A tryptophan sits on a helix at one side of this binding site, near a tyrosine and a pair of glutamates, while strands carrying both nonpolar and charged side chains form the other side. The target is a GNAT family acetyltransferase from Bacteroidales.

Target sequence: MYPIKLQKTGMLTIQKVTVADCELINKMAGEVFPATYKEILSPEQLDYMMDWMYAPENIRKQMEEEGHVYFIAYKEGKPCGYVSVQQQEKDIFHLQKIYVLPHFQGSHCGSFLFKEAIKYIKEIHPEPCLMELNVNRNNKALQFYQHMGMRKLREGDFPIGNGYYMNDYIMGLDI

The starting design is a 63-residue minibinder with two helices joined by a loop.

Starting sequence: MTRRERMYAVFRIIERLKQEYNRLMRGSDGKEPVSKDSPEAQEILELMEAAFKRFFEIKDERQ

The two are predicted to dock like this:
Amino acid sequence: MYPIKLQKTGMLTIQKVTVADCELINKMAGEVFPATYKEILSPEQLDYMMDWMYAPENIRKQMEEEGHVYFIAYKEGKPCGYVSVQQQEKDIFHLQKIYVLPHFQGSHCGSFLFKEAIKYIKEIHPEPCLMELNVNRNNKALQFYQHMGMRKLREGDFPIGNGYYMNDYIMGLDI
Amino acid sequence: MTRRERMYAVFRIIERLKQEYNRLMRGSDGKEPVSKDSPEAQEILELMEAAFKRFFEIKDERQ
Repeated sequence: MYPIKLQKTGMLTIQKVTVADCELINKMAGEVFPATYKEILSPEQLDYMMDWMYAPENIRKQMEEEGHVYFIAYKEGKPCGYVSVQQQEKDIFHLQKIYVLPHFQGSHCGSFLFKEAIKYIKEIHPEPCLMELNVNRNNKALQFYQHMGMRKLREGDFPIGNGYYMNDYIMGLDI
Repeated sequence: MTRRERMYAVFRIIERLKQEYNRLMRGSDGKEPVSKDSPEAQEILELMEAAFKRFFEIKDERQ
């Protein structure tokens, strides 16, 4: 029996999602979305977003029809977050989702998910490529992406009607 | 199609328009990046606005 250090950090693991896991993603999103958007969205708006964004059948369509690949991270055997990526061009990948369950925020799960997404992309695409993502310019996550080495590439001001806009940064990382 | 299915279909259109906008702004397949003020970029934004309006119309239907 090998000795184990007394100050061992919690073990993080990751698994690629299959269509059998769509219900788990939906359940995790149900924890993340209320905590993330409770001050921005009404309960009715939150229910609609959960239904059309994370309904298991829509996750399945993303995976089967739109090329999204999901991963679930586990900390000491418990699901702690998920990430999804999508190839959009020969040398362009998009980080579509990255979320950490509230009880695991501040536990390195977010950086683990980010790094594992890059590891996966490099495994299936060993040539140089660009990983992009969109983030609202007022989202607190912007500092996290910059810390992980992403830079602002462009801005996107997307009209949503009646003079209102969705104001995103497009962030990129050469990998 | 249900209301939710129609909303998801419009959402997919919006996401494809965002991808095409990014493609134009990035410059791909031997083409130079375009200005955000170019006719090509503006046309995509107009389509995107129409798609967002359709999305919210579907969301607000009584079904």

All structures and binding changes here are computed predictions, not observations. Each trial edits the working design, meaning the best so far, and is compared with it.

## Trial 1: R3L/F56Y

Binder R3, on helix 1, lies against target Y48 and hydrogen-bonds to it, while binder F56, on helix 2, grazes target I160. Does R3L/F56Y retain, exceed or fall short of the working design's predicted binding?

It falls far short. The variant cannot be placed reliably on the target. Leucine cannot make arginine's hydrogen bond, which may matter, but either edit could be responsible.

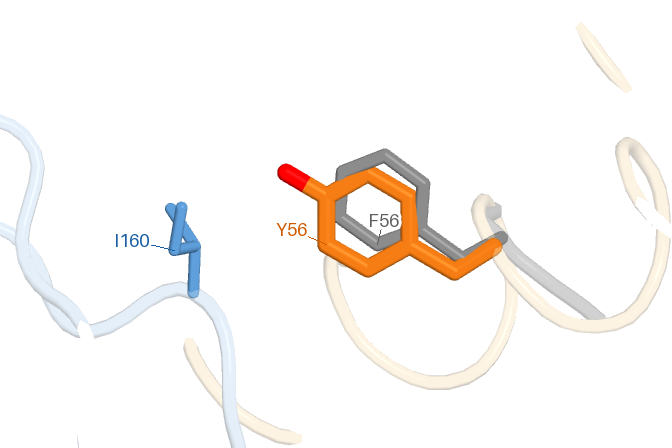
F56Y near target I160, overlaid on the earlier pose, with the old side chain gray, the new one orange and the target blue. These views use one predicted model apiece and draw its polar contacts as dashes; the discussion ignores those that don't recur across predictions.

## Trial 2: Q19N/K53Y

On the binder, Q19 of helix 1 rests against target Q88, and K53 of helix 2 against target G161. Is it true that Q19N/K53Y is predicted to bind less tightly?

It is. Yet binder N19 hydrogen-bonds to target Q88, and binder Y53 keeps the G161 contact while bonding to the backbone of target N162. Binder F52 trades target M166 for P159. These contacts do not readily explain the loss, so new hydrogen bonds are no guarantee of improvement.

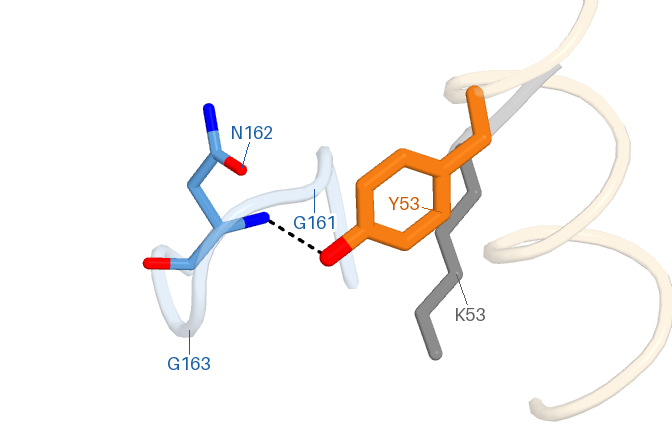
K53Y beside target G161, N162 and G163.

## Trial 3: Y8F/E49A

Binder Y8, on helix 1, leans on target N58 and K61, and binder E49, on helix 2, on target P159 and G161. What does Y8F/E49A do to predicted affinity?

It lowers it, leaving no dependable pose. One edit removes a hydroxyl and the other most of an acidic side chain, and either could cost polar interactions.

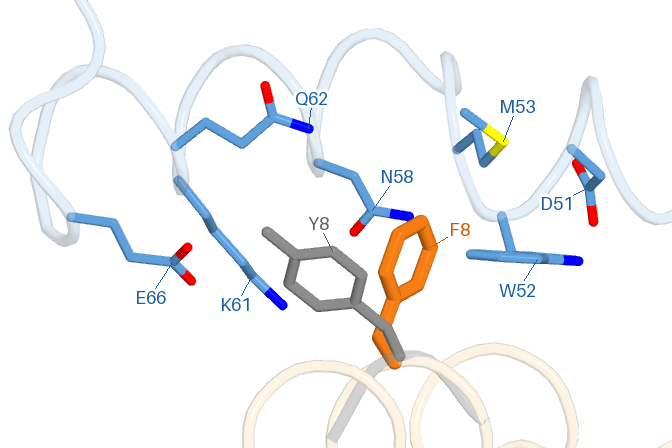
Y8F overlaid on the earlier pose, among target W52, N58, K61 and E66.

## Trial 4: R26K/E49Q

Binder R26, late in helix 1, forms salt bridges with target E89 and E132, touches I92 and sits near the like-charged R154. Binder E49 meets target P159 and G161. Does R26K/E49Q match, beat or trail the working design in modelled binding?

It trails, and its placement is uncertain. Both edits look mild, but lysine lacks arginine's broad hydrogen-bonding head and glutamine lacks glutamate's charge. Either difference may count.

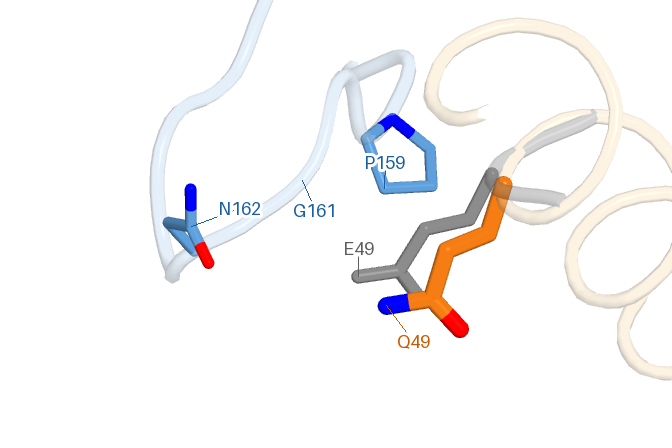
E49Q overlaid on the earlier pose, by target P159, G161 and N162.

## Trial 5: R4V/E49Y

Binder R4, early in helix 1, makes a salt bridge with target D51, and binder E49 lies along target P159 and G161. True or false: R4V/E49Y weakens computed binding?

True, and greatly, with no trustworthy pose to inspect. Valine cannot form the bridge, and tyrosine may be too bulky against the target strand, but their effects cannot be separated.

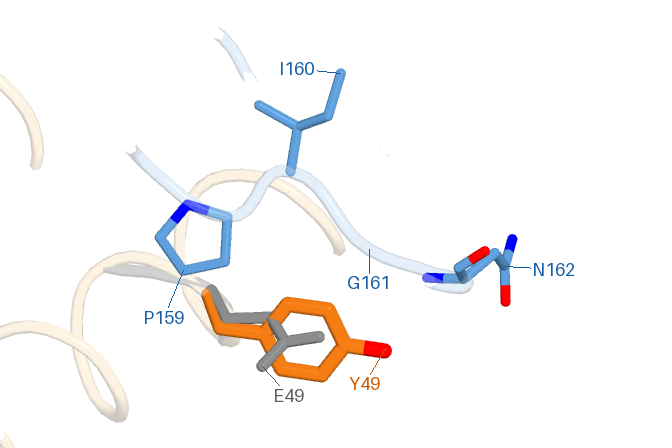
E49Y overlaid on the earlier pose, along target P159 through N162.

## Trial 6: Y8F/F52H

Binder Y8 contacts target N58 and K61, while binder F52, on helix 2, nestles against target I160 and M166. How does Y8F/F52H change expected affinity?

It reduces it, and the pose is unresolved. Histidine plausibly suits those nonpolar neighbours less well than phenylalanine does, although the missing hydroxyl at binder position 8 could also contribute.

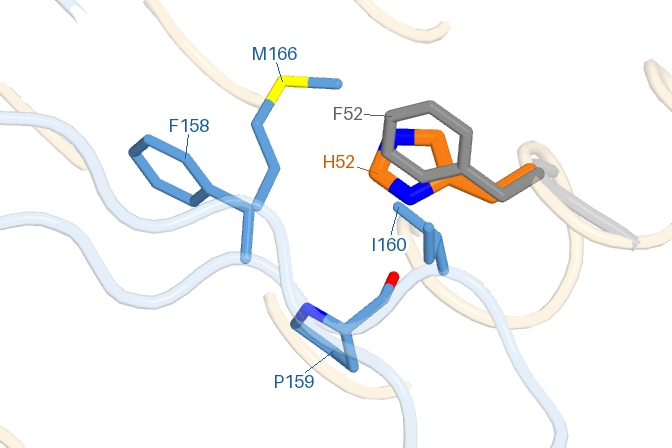
F52H overlaid on the earlier pose, with target F158, P159, I160 and M166.

## Trial 7: E15Q/Q19R

On binder helix 1, E15 has no lasting target contact and Q19 touches target Q88. Is the predicted binding of E15Q/Q19R equal to, above or below that of the working design?

Above it, so both edits are carried forward. Binder R19 stays against target Q88 and adds a hydrogen bond to its backbone. Binder Y8 gains target W52, and binder F56 gains target Q45 and M49, although salt bridges to target D51 and E89 are lost. Arginine's reach may help, as may removing a negative charge near an acidic surface. Neither edit can take sole credit.

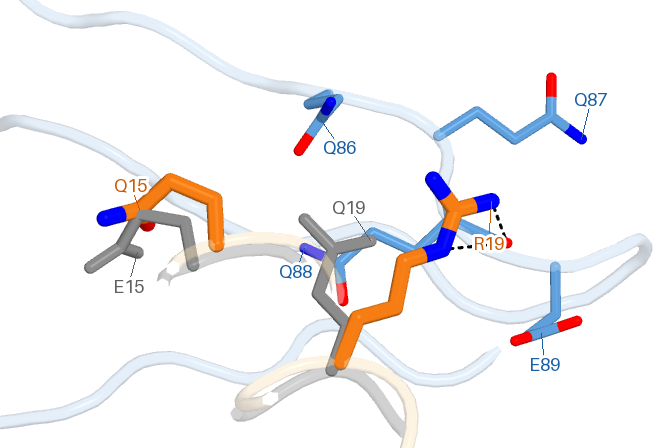
Q19R and E15Q, with target Q86, Q87, Q88 and E89.

## Trial 8: R19Q/F56M

Binder R19 now bonds to the backbone of target Q88, and binder F56 rests on target Q45 and M49. Is R19Q/F56M predicted to bind less tightly?

Yes. Binder Q19 touches Q88 without the backbone bond, and binder M56 only brushes target E44. Binder R26 and S28 regain their links to target E89, apparently too little to offset the loss of the arginine, the aromatic ring or both.

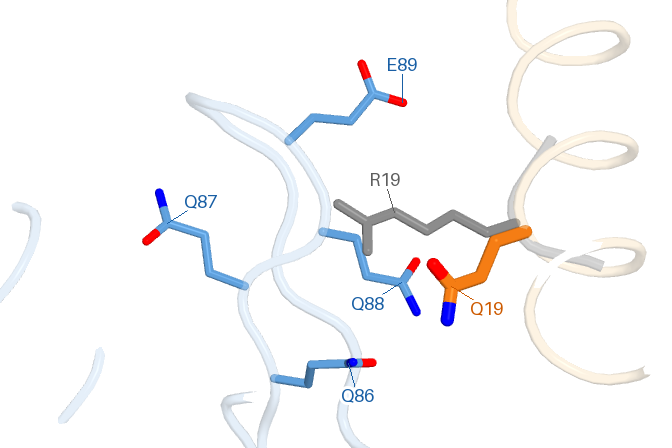
R19Q beside target Q86 through E89.

## Trial 9: F11R/E32P

Binder F11, on helix 1, lies against the target's tryptophan, W52. E32, in the binder's loop, has no regular partner on the target. What does F11R/E32P do to modelled affinity?

It raises it, and both edits join the working design. The pose shifts, with binder R11 resting on W52, hydrogen-bonding to its backbone and forming a salt bridge with target E66. Binder Y8 now hydrogen-bonds to target E65 and E66. Arginine seems suited to a spot where an aromatic ring adjoins acids. Binder P32 makes no steady contact, though it might stiffen the loop.

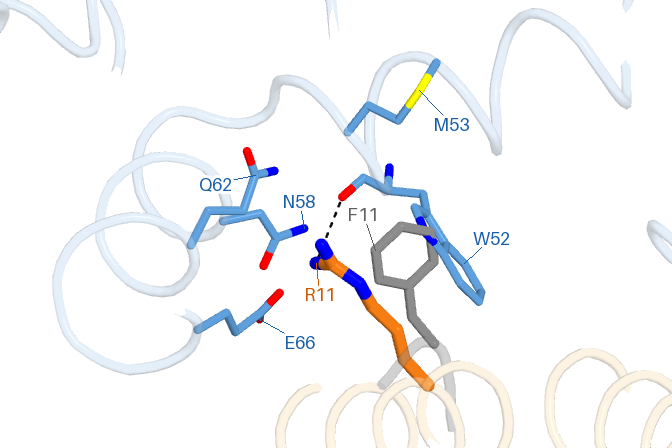
F11R among target W52, M53, N58, Q62 and E66.

## Trial 10: R11F

Binder R11 engages target W52 and E66. With the loop proline left in place, does R11F retain, exceed or fall short of the working design's computed binding?

It falls short. Binder F11 touches target W52 and M53 but offers no polar bonds, the pose shifts, and binder Y8 loses its bond to target E65. This lone reversal shows that the arginine itself contributes to the prediction, probably by combining packing with polar contacts.

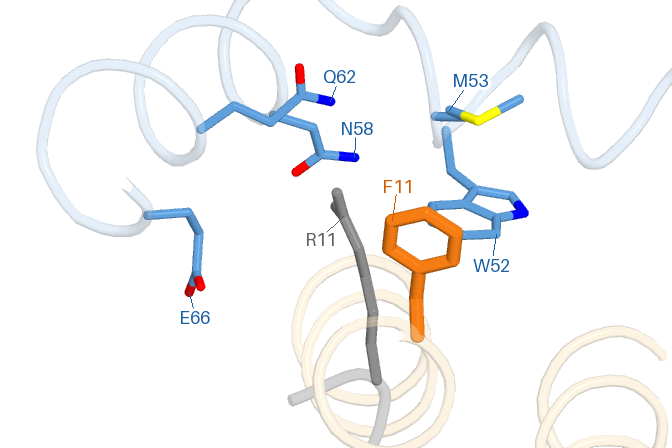
R11F with target W52, M53, N58, Q62 and E66.

## Trial 11: R11F/E49L

In the working design, binder R11 holds target W52 and E66, while binder E49 touches target P159 and hydrogen-bonds to Y165. True or false: R11F/E49L loosens predicted binding?

True, by a wide margin, and no reliable pose emerges. The drop is larger than for R11F alone, suggesting that E49L adds a cost of its own, perhaps because leucine cannot bond to target Y165.

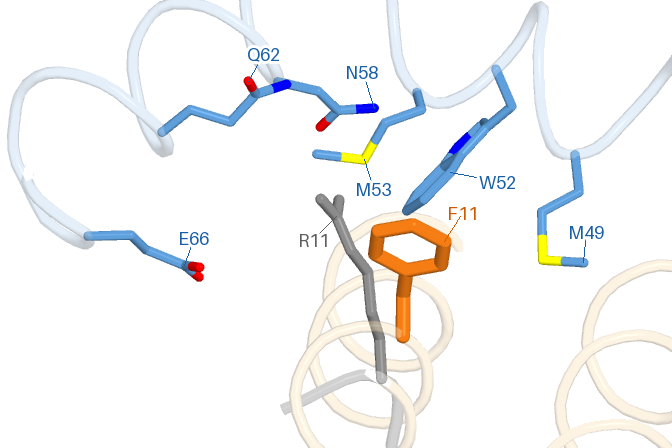
R11F amid target M49, W52, M53 and E66.

## Trial 12: R11E

Binder R11 lies on target W52 and pairs its positive charge with target E66. What happens to expected affinity with R11E?

It drops sharply, and the binder's placement is uncertain. Glutamate would put a negative charge near E66, so repulsion is a likely reason that it fares worse than neutral phenylalanine.

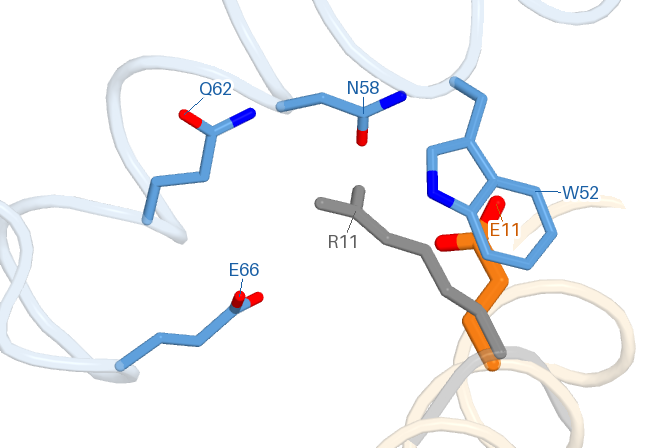
R11E overlaid on the earlier pose, near target W52, N58, Q62 and E66.

## Trial 13: R26H/K36R

Binder R26 touches target I92 and bridges to E132, close to R154. K36, in the binder's loop, skims target E155 and D157. Does R26H/K36R match, beat or trail the working design in predicted binding?

It trails badly, without a dependable pose. Histidine is shorter and mostly uncharged, so it probably cannot keep the E132 bridge, though K36R may share the blame.

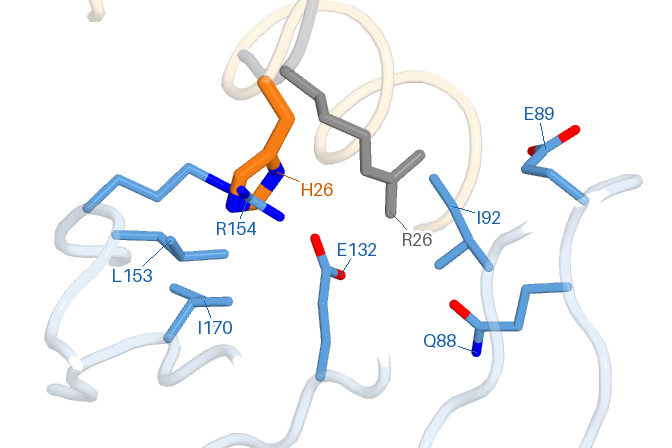
R26H overlaid on the earlier pose, among target E89, I92, E132 and R154.

## Trial 14: R23P

Binder R23, within helix 1, rests against target E89 in a salt bridge. Is it true that R23P weakens modelled binding?

It is, severely, and the variant has no settled pose. Proline removes the charge and lacks the backbone NH that a helix uses for hydrogen bonding, so it may damage both the contact and the helix.

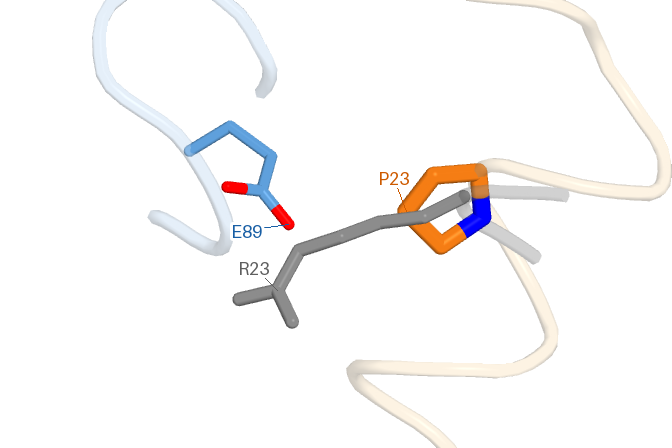
R23P overlaid on the earlier pose, beside target E89.

## Trial 15: R19Q/M25Q

On binder helix 1, R19 now simply leans on target Q88, and M25 grazes target R154 and E155. What does R19Q/M25Q do to computed affinity?

It leaves it about the same, and the edits are not kept. Binder Q19 makes only glancing contact with target Q86 and Q88, while binder Q25 hydrogen-bonds to target R154 and the backbone of E155. A gain may cancel a loss, or both edits may matter little.

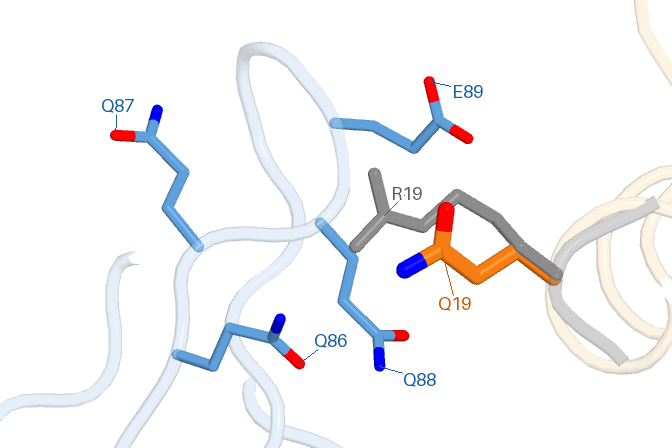
R19Q near target Q86, Q87, Q88 and E89.

## Trial 16: L45V

Binder L45, on helix 2, makes only faint contact with target D157 and P159. Does L45V retain, exceed or fall short of the working design's predicted binding?

It exceeds it, and the edit is kept. Binder V45 settles against target P159. Binder Y21 gains contact with target G156 and a bond to the backbone of D157, and binder N22 bonds to target R154, though some packing on target F158 and E89 is lost. The smaller side chain may let the helices sit more snugly on this strand.

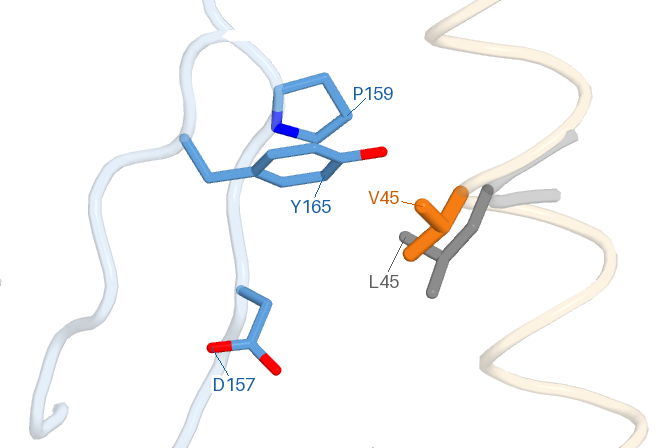
L45V with target D157, P159 and Y165.

## The resulting design

The best design overall carries F11R/E15Q/Q19R/E32P/L45V. It is predicted to bind far better than the start, with a confidently modelled interface.

Final sequence: MTRRERMYAVRRIIQRLKREYNRLMRGSDGKPPVSKDSPEAQEIVELMEAAFKRFFEIKDERQ

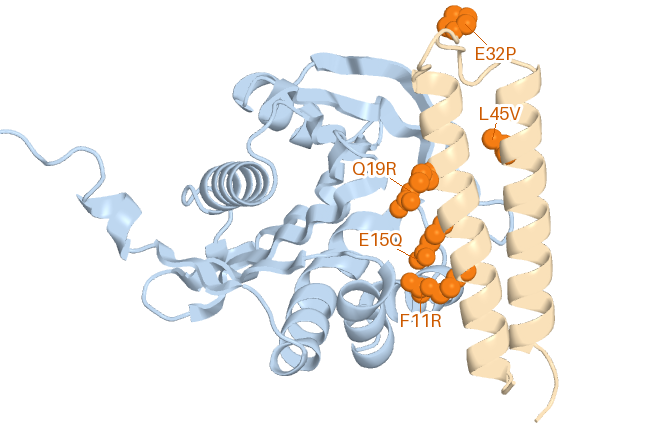
The whole final complex, with the target pale blue, the binder pale orange and side chains that differ from the start as orange spheres.

## What this target wants

At the target's helices, the predictions favor side chains that both pack and hydrogen-bond. The clearest case is arginine at binder position 11, which lies on target W52 and bonds to its backbone. Its salt bridge to target E66 is absent from the final model, where binder Y8 bonds to target E65 and E66, and binder Q15 to E66. Binder F55 and F56 add aromatic cover for target Y48.

Along target F158 to G161, the predictions favor close, largely nonpolar packing from binder Y21, V45, M48 and F52, with valine preferred to leucine at 45. Binder E49 adds a hydrogen bond to target Y165. Every variant replacing it fares worse, though none changes it alone.

The acids of the target's strands are met by positive side chains: binder R23, R26 and K36 pair with target E89, E132 and D157 respectively. The case for binder R19 and P32 is less certain, since neither is tested alone or features in the final interface.

The predictions argue most directly against an acid or phenylalanine at binder position 11 and a proline at 23. Paired edits also suggest caution about removing the hydroxyl of binder Y8, shortening R26, or replacing the phenylalanines at 52 and 56.